The target is a WhiB family transcriptional regulator from Streptomyces: MSETRGIATAQMPNWRTLAACADVVDPDVMFPKPSDAAGTARAKAVCSHCPVRDLCLADALADEGGKTKDRRHGVLGGLTPAQRYGLYNRLRMRQKKQAAA

The starting design is a 79-residue minibinder: MTRVERIIAEFVARVRRFFEENAGEPSPQFYASHVIEEQRGVRRSVPPDFSPEEEHELMRLLMKGGIEAGREVRRRAAA

Predicted starting complex, target first:
């Protein structure tokens, strides 16, 4: 009956069908070794043109929660596991300051 | 068969069954959405005693399986 197209787009569970990494020839491109700078750059290049990159990053952080660096995997939302862990820590520190206020 | 291989084989089997049970569905996005939800279920059910290496391999193979399933969806839509 009613369709609220503009409201539902960012909340739809299938937004990952728009992800640039869904079309990669070799999915292992998204899982470079930490020491492989060229591989990391290739993975980030895939994400650099992704229309849902920010949603992907937010979803990865929510799914990972408080996991340590070695429990995060792959380049997601343009960030490596180490970079997502760093971002998580910065966000957690901000939340602690807000709660203390 | 390793625990990683078993989990991935079960994921692939569930996706294949879903595709077969819904073969008349015209929307490729219907199938793709289901694959994505299956992947989420696997990520949220990782055994707590997995080593970081086992978890990494699971996530890698899960992404490969999802992309291969998505290619199959697109092939069916093009036929």
């Amino acid at each position: 009956m009613s369709e609220t197209r503009g409201i539902a787009t960012a909340q739809m569970p299938n937004w990952r069908t728009l992800a640039a990494c869904a079309d990669v020839v070799d999915p292992d491109v998204m899982f470079p070794k930490p020491s492989d700078a060229a591989g990391t750059a290739r993975a980030k290049a895939v994400c650099s043109h992704c229309p849902v990159r920010d949603l992907c990053l937010a979803d990865a952080l929510a799914d990972e929660g408080g996991k340590t660096k070695d429990r995060r995997h792959g380049v997601l939302g343009g960030l490596t596991p180490a970079q997502r862990y760093g971002l998580y820590n910065r966000l957690r520190m901000r939340q602690k300051k807000q709660a203390a206020a | 068969m390793t625990r990683v291989e078993r989990i991935i084989a079960e994921f692939v089997a569930r996706v294949r069954r879903f595709f077969e049970e819904n073969a008349g569905e015209p929307s490729p996005q219907f199938y793709a959405s289901h694959v994505i939800e299956e992947q989420r279920g696997v990520r949220r059910s990782v055994p707590p005693d997995f080593s970081p290496e086992e978890e990494h391999e699971l996530m890698r193979l899960l992404m490969k399986g999802g992309i291969e399933a998505g290619r199959e969806v697109r092939r069916r839509a093009a036929a």

The site spans helices and loops of the target. Cys21, Pro27 and Phe31 offer a nonpolar surface bordered by Asp23, Asp26 and Asp28, while a loop presents Asp70, Arg71 and His73. Binder helix 3 lies along both regions, and helix 2 meets target Asn14, Arg16 and Asp63. All structures and outcomes here are computed predictions, untested by experiment.

The first variant combines K64R and I67V in helix 3, and the predicted effect on binding is positive. Lys64 only rests against target Pro27, whereas arginine also forms salt bridges with target Asp26 and Asp28. Valine keeps isoleucine's contact with that proline. The new bridges are a plausible cause, although the mutations are not separated here. Both are carried forward.

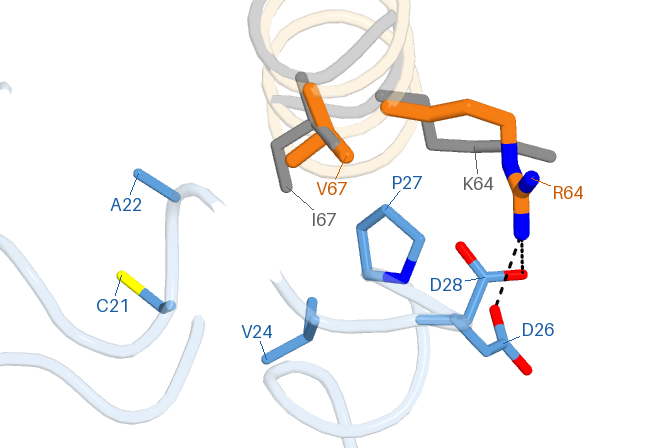
K64R and I67V near target Asp26, Pro27 and Asp28, with old side chains gray, new ones orange and target residues blue. Each close-up shows one of several predicted models, with close polar atoms joined by dashes; some don't hold up in repeat predictions, and the text doesn't count them.

Incorporating S33E in helix 2 is expected to leave affinity about the same. Serine grazes target Pro13 and Asn14, and the longer glutamate settles against Asn14 without finding a charged partner. Ser33 stays.

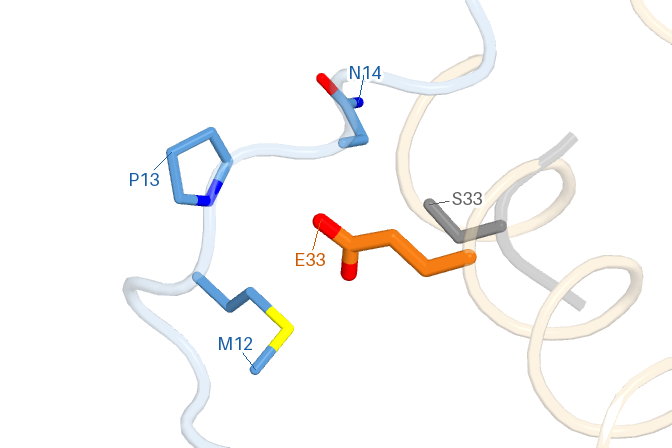
S33E beside target Pro13 and Asn14.

Carrying R60E and R71M in helix 3, the binder is predicted to fall far short of the best design so far. Arg60 had paired with target Asp28, and binder Arg71 had hydrogen bonded to the target backbone at Val24 and Val25. The variant cannot be placed reliably, so repulsion between Glu60 and the aspartate is only an inference.

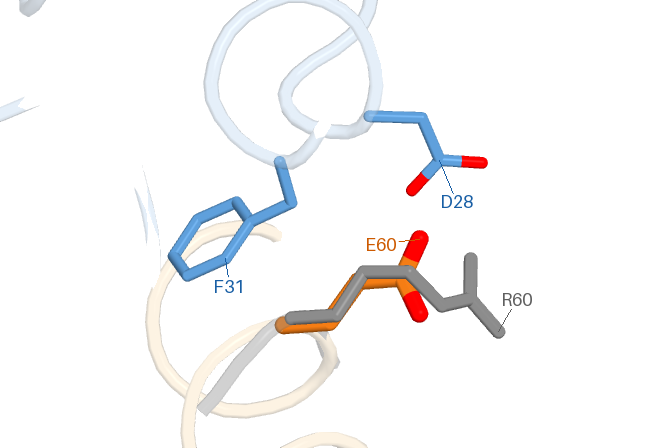
R60E beside target Asp28 and Phe31.

With M63H applied in helix 3, modelled binding is enhanced. Methionine touches target Cys21, Pro27, Met30 and Phe31, and histidine keeps all but Met30. Its flat ring may fit better between proline and phenylalanine, though the contacts alone do not explain the gain. His63 is retained.

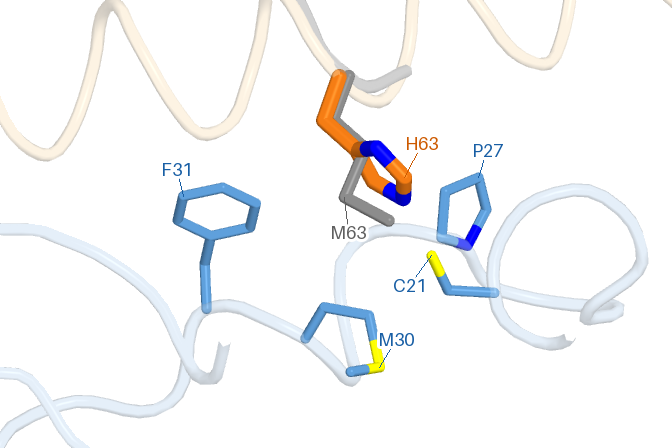
M63H among target Cys21, Pro27, Met30 and Phe31.

The computed effect of M59Y with R64Y, both in helix 3, is strongly negative. Tyr59 preserves methionine's packing against target Phe31 and His73 and adds a hydrogen bond to target Lys67. Tyr64, however, gives up the bridges to target Asp26 and Asp28, and neighbouring contacts lapse. These losses probably outweigh the new bond.

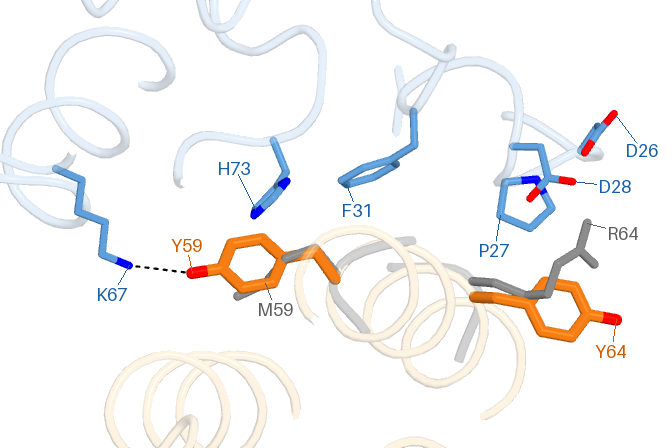
M59Y and R64Y with target Asp26, Asp28, Phe31, Lys67 and His73.

Introducing R44I in helix 2 and S51I in the following loop is predicted to reduce affinity sharply. Position 44 loses a marginal contact with target Asp63, while position 51 still only brushes target Arg71. The binder shifts, losing packing against target Arg16 and Cys21. Nonpolar side chains may be unsuitable here, but neither mutation can be singled out.

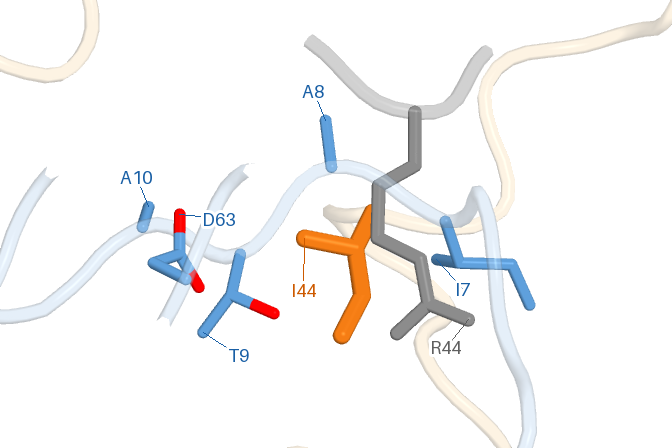
R44I with target Ile7 to Ala10 and Asp63.

A variant bearing R64K and V67F underperforms the best design so far in modelled binding. Phenylalanine reaches beyond target Pro27 to Ala22 and Val24, but lysine fails to bridge target Asp26 and Asp28. Arginine's broad guanidinium group may span these carboxylates in a way that a single amine cannot.

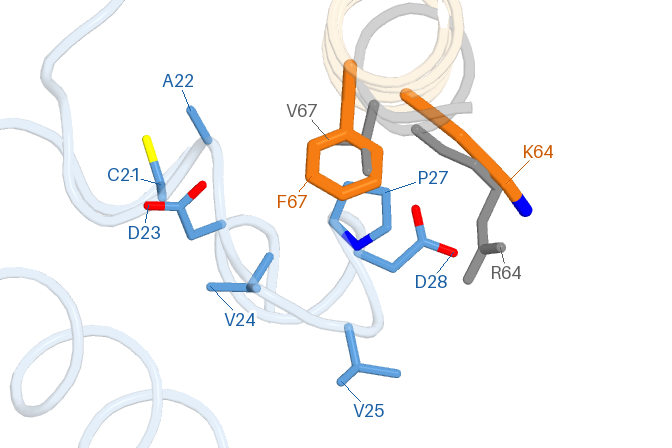
R64K and V67F near target Ala22, Val24, Pro27 and Asp28.

With Q29T in helix 2 and R60Y in helix 3, predicted binding is greatly reduced. Gln29 had only skimmed target Asn14, whereas Arg60 had bridged target Asp28 and lain against Phe31. This makes R60Y the likelier cause, though there is no dependable model of the new complex.

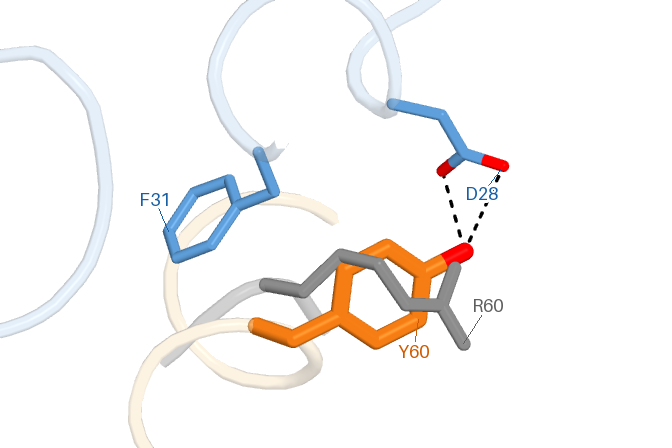
R60Y beside target Asp28 and Phe31.

The expected effect of Q29E on binding is neutral. Like glutamine, glutamate stays at the fringe near target Asn14, where its charge seems to matter little. The mutation is not kept.

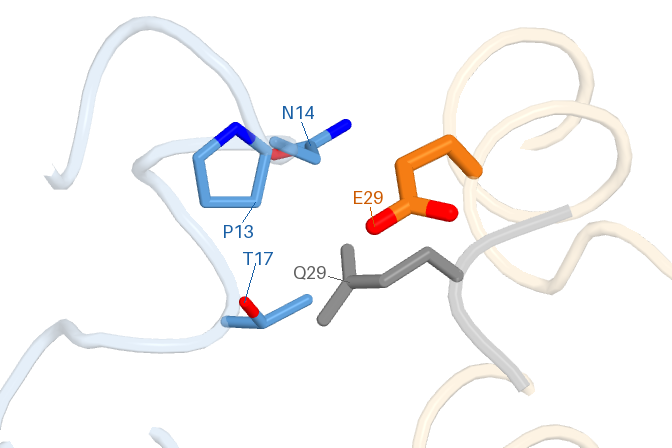
Q29E near target Pro13, Asn14 and Thr17.

Incorporating S33H in helix 2 and E55R in helix 3 is predicted to lower affinity greatly. Position 33 remains peripheral. Glu55 had formed a salt bridge with target Arg71 and a hydrogen bond with target His73. Arginine pairs with target Asp70 instead, but brings positive charge close to target Arg71, and binder Phe50 and Pro52 lose their hold on this loop. New contacts elsewhere apparently do not compensate.

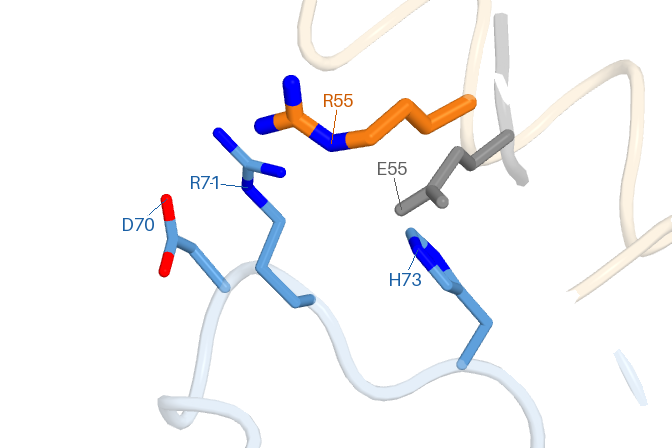
E55R beside target Asp70, Arg71 and His73.

The binder carrying S33A and E55S falls far below the best design so far in computed binding. Ala33, like the serine it replaces, hardly meets the target. Ser55 retains the hydrogen bond to target His73 but has no charge to pair with target Arg71, which suggests that losing this bridge is costly even without repulsion.

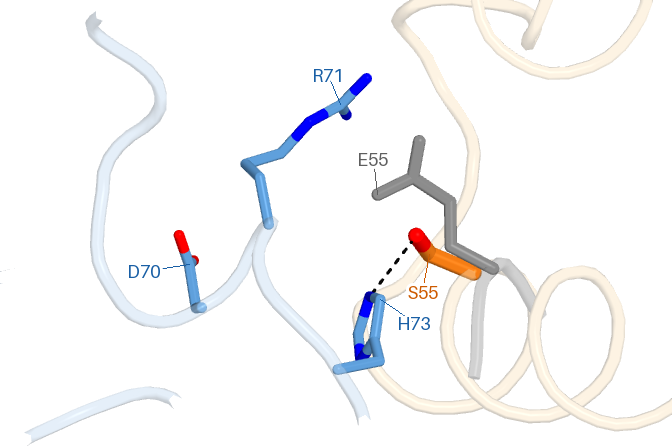
E55S beside target Asp70, Arg71 and His73.

With V67F alone, predicted binding is maintained. The ring adds packing against target Ala22 and Val24, perhaps offset as binder Arg71 loses its hydrogen bonds to the target backbone and His63 leaves target Cys21. This points to R64K as the liability in the earlier pair. Val67 stays.

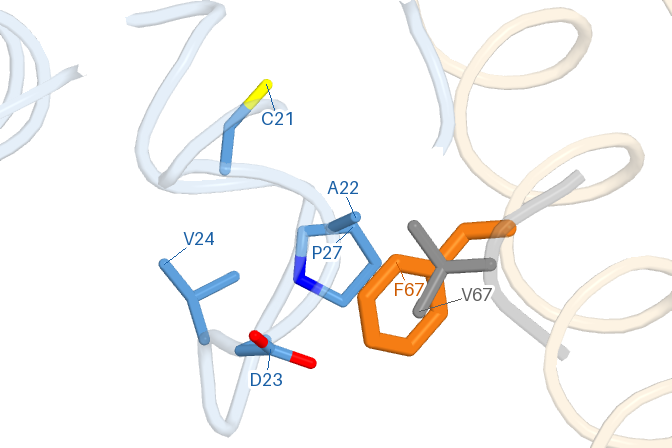
V67F near target Ala22, Val24 and Pro27.

The modelled effect of H63V on binding is negative. Histidine spans target Cys21, Pro27 and Phe31, while the short, branched valine reaches only Phe31. Since the longer methionine also fares worse than histidine, shape seems to matter more here than length or hydrophobicity.

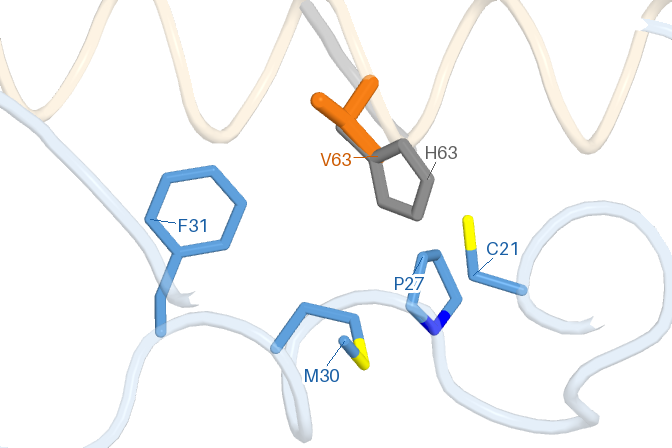
H63V among target Cys21, Pro27 and Phe31.

Introducing R60Y by itself is expected to reduce affinity severely. Tyrosine still lies against target Asp28 and Phe31, but a hydrogen bond replaces the salt bridge to Asp28, and binder Arg64 parts from target Asp26. This acidic edge appears to need positive charge as well as packing.

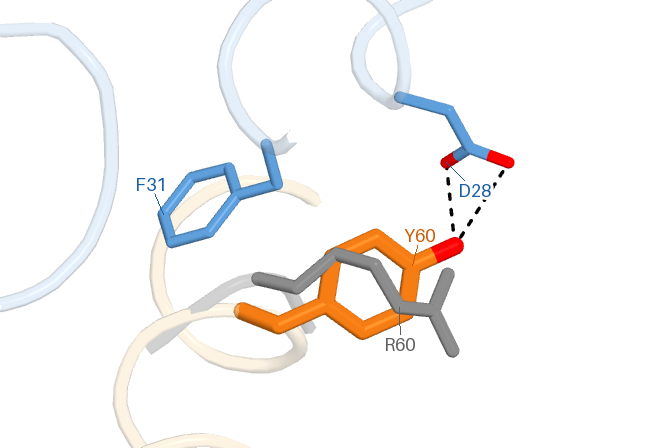
R60Y with target Asp28 and Phe31.

A variant with I36A in helix 2 and V73I in helix 3 outperforms the best design so far in predicted binding. Alanine still touches target Arg16, and neither side chain at binder position 73 makes lasting contact with the target. Elsewhere, Gln29 gains a hydrogen bond to the backbone of target Asn14, and Arg43 gains packing against target Asp63. The smaller Ala36 may let helix 2 settle closer, or Ile73 may act within the binder. Both are carried forward.

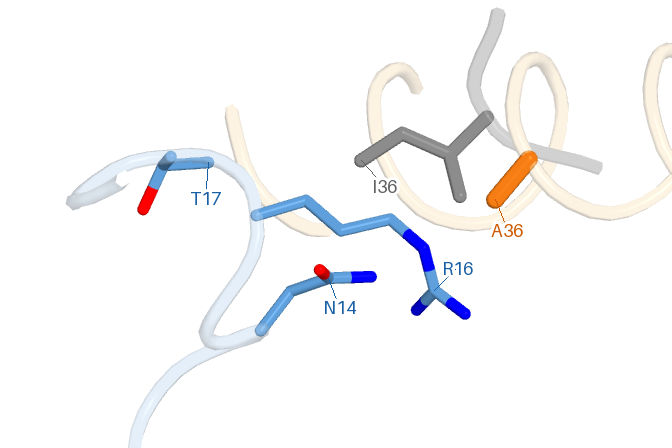
I36A near target Asn14, Arg16 and Thr17.

With H56Y applied in helix 3, computed binding is reduced. Both rings touch target Phe31 and hydrogen bond to its backbone, but only histidine also contacts target His73. The smaller ring probably fits better between the two.

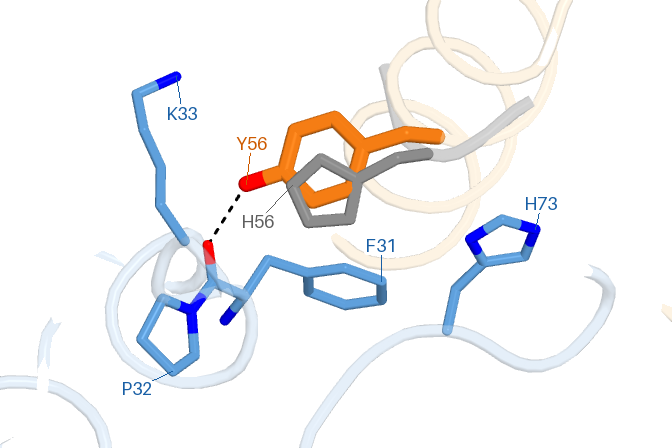
H56Y with target Phe31 and His73.

The predicted effect of E55Y with V67N is strongly negative. Tyr55 hydrogen bonds to target Lys67 but forfeits the bridge to target Arg71, and binder Pro52 loses its packing on that loop. Asn67 trades contact with target Ala22 for a hydrogen bond to the backbone of target Cys21. Every variant replacing Glu55 fares much worse, which implicates its charge, although each carries a second mutation.

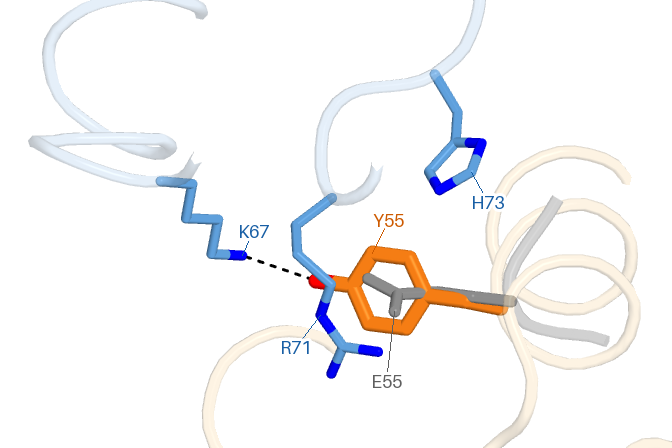
E55Y near target Lys67, Arg71 and His73.

Incorporating R64Y alone is expected to reduce affinity. Tyrosine leans on target Pro27, apparently a poor exchange for the bridges to target Asp26 and Asp28. The drop is smaller than when M59Y accompanies it, hinting that Tyr59 has its own cost, though the surrounding design has since changed.

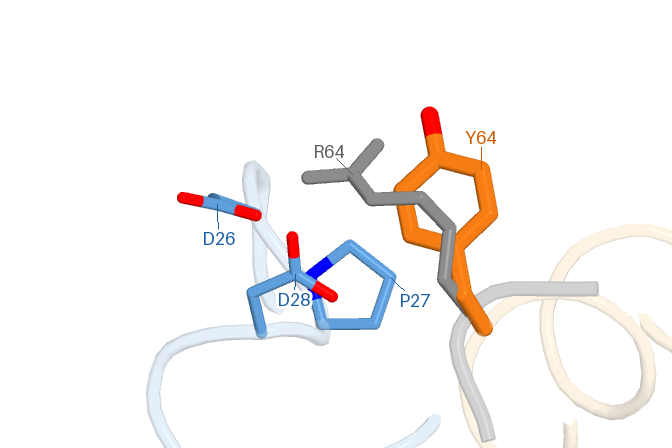
R64Y beside target Asp26, Pro27 and Asp28.

The best design overall carries I36A, M63H, K64R, I67V and V73I, and is predicted to bind far better than the starting design: MTRVERIIAEFVARVRRFFEENAGEPSPQFYASHVAEEQRGVRRSVPPDFSPEEEHELMRLLHRGGVEAGREIRRRAAA

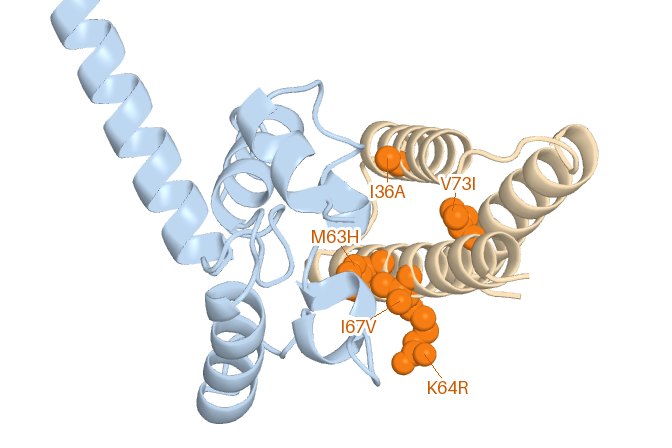
The final complex, with the target pale blue, the binder pale orange and side chains that differ from the start as orange spheres.

Against this target, the predictions favor a binder whose helix 3 matches the local charges. Arginines at 60 and 64 meet target Asp28 and Asp26, and glutamate at 55 meets target Arg71. Compact rings are preferred between these anchors, with His56 against target Phe31 and His73, and His63 against target Cys21, Pro27 and Phe31. Met59 and a nonpolar residue at 67, either valine or phenylalanine, complete the packing. Binder Arg71 and Arg74 add contacts to the target backbone and target Asp23, though their separate contributions are untested.

On helix 2, positions 29 and 33 each tolerate glutamate, and alanine at 36 is favored in company with Ile73 on helix 3. The predictions disfavor removing or reversing the anchoring charges, placing tyrosine at 56, 60 or 64, shortening 63 to valine, and putting isoleucine at both 44 and 51.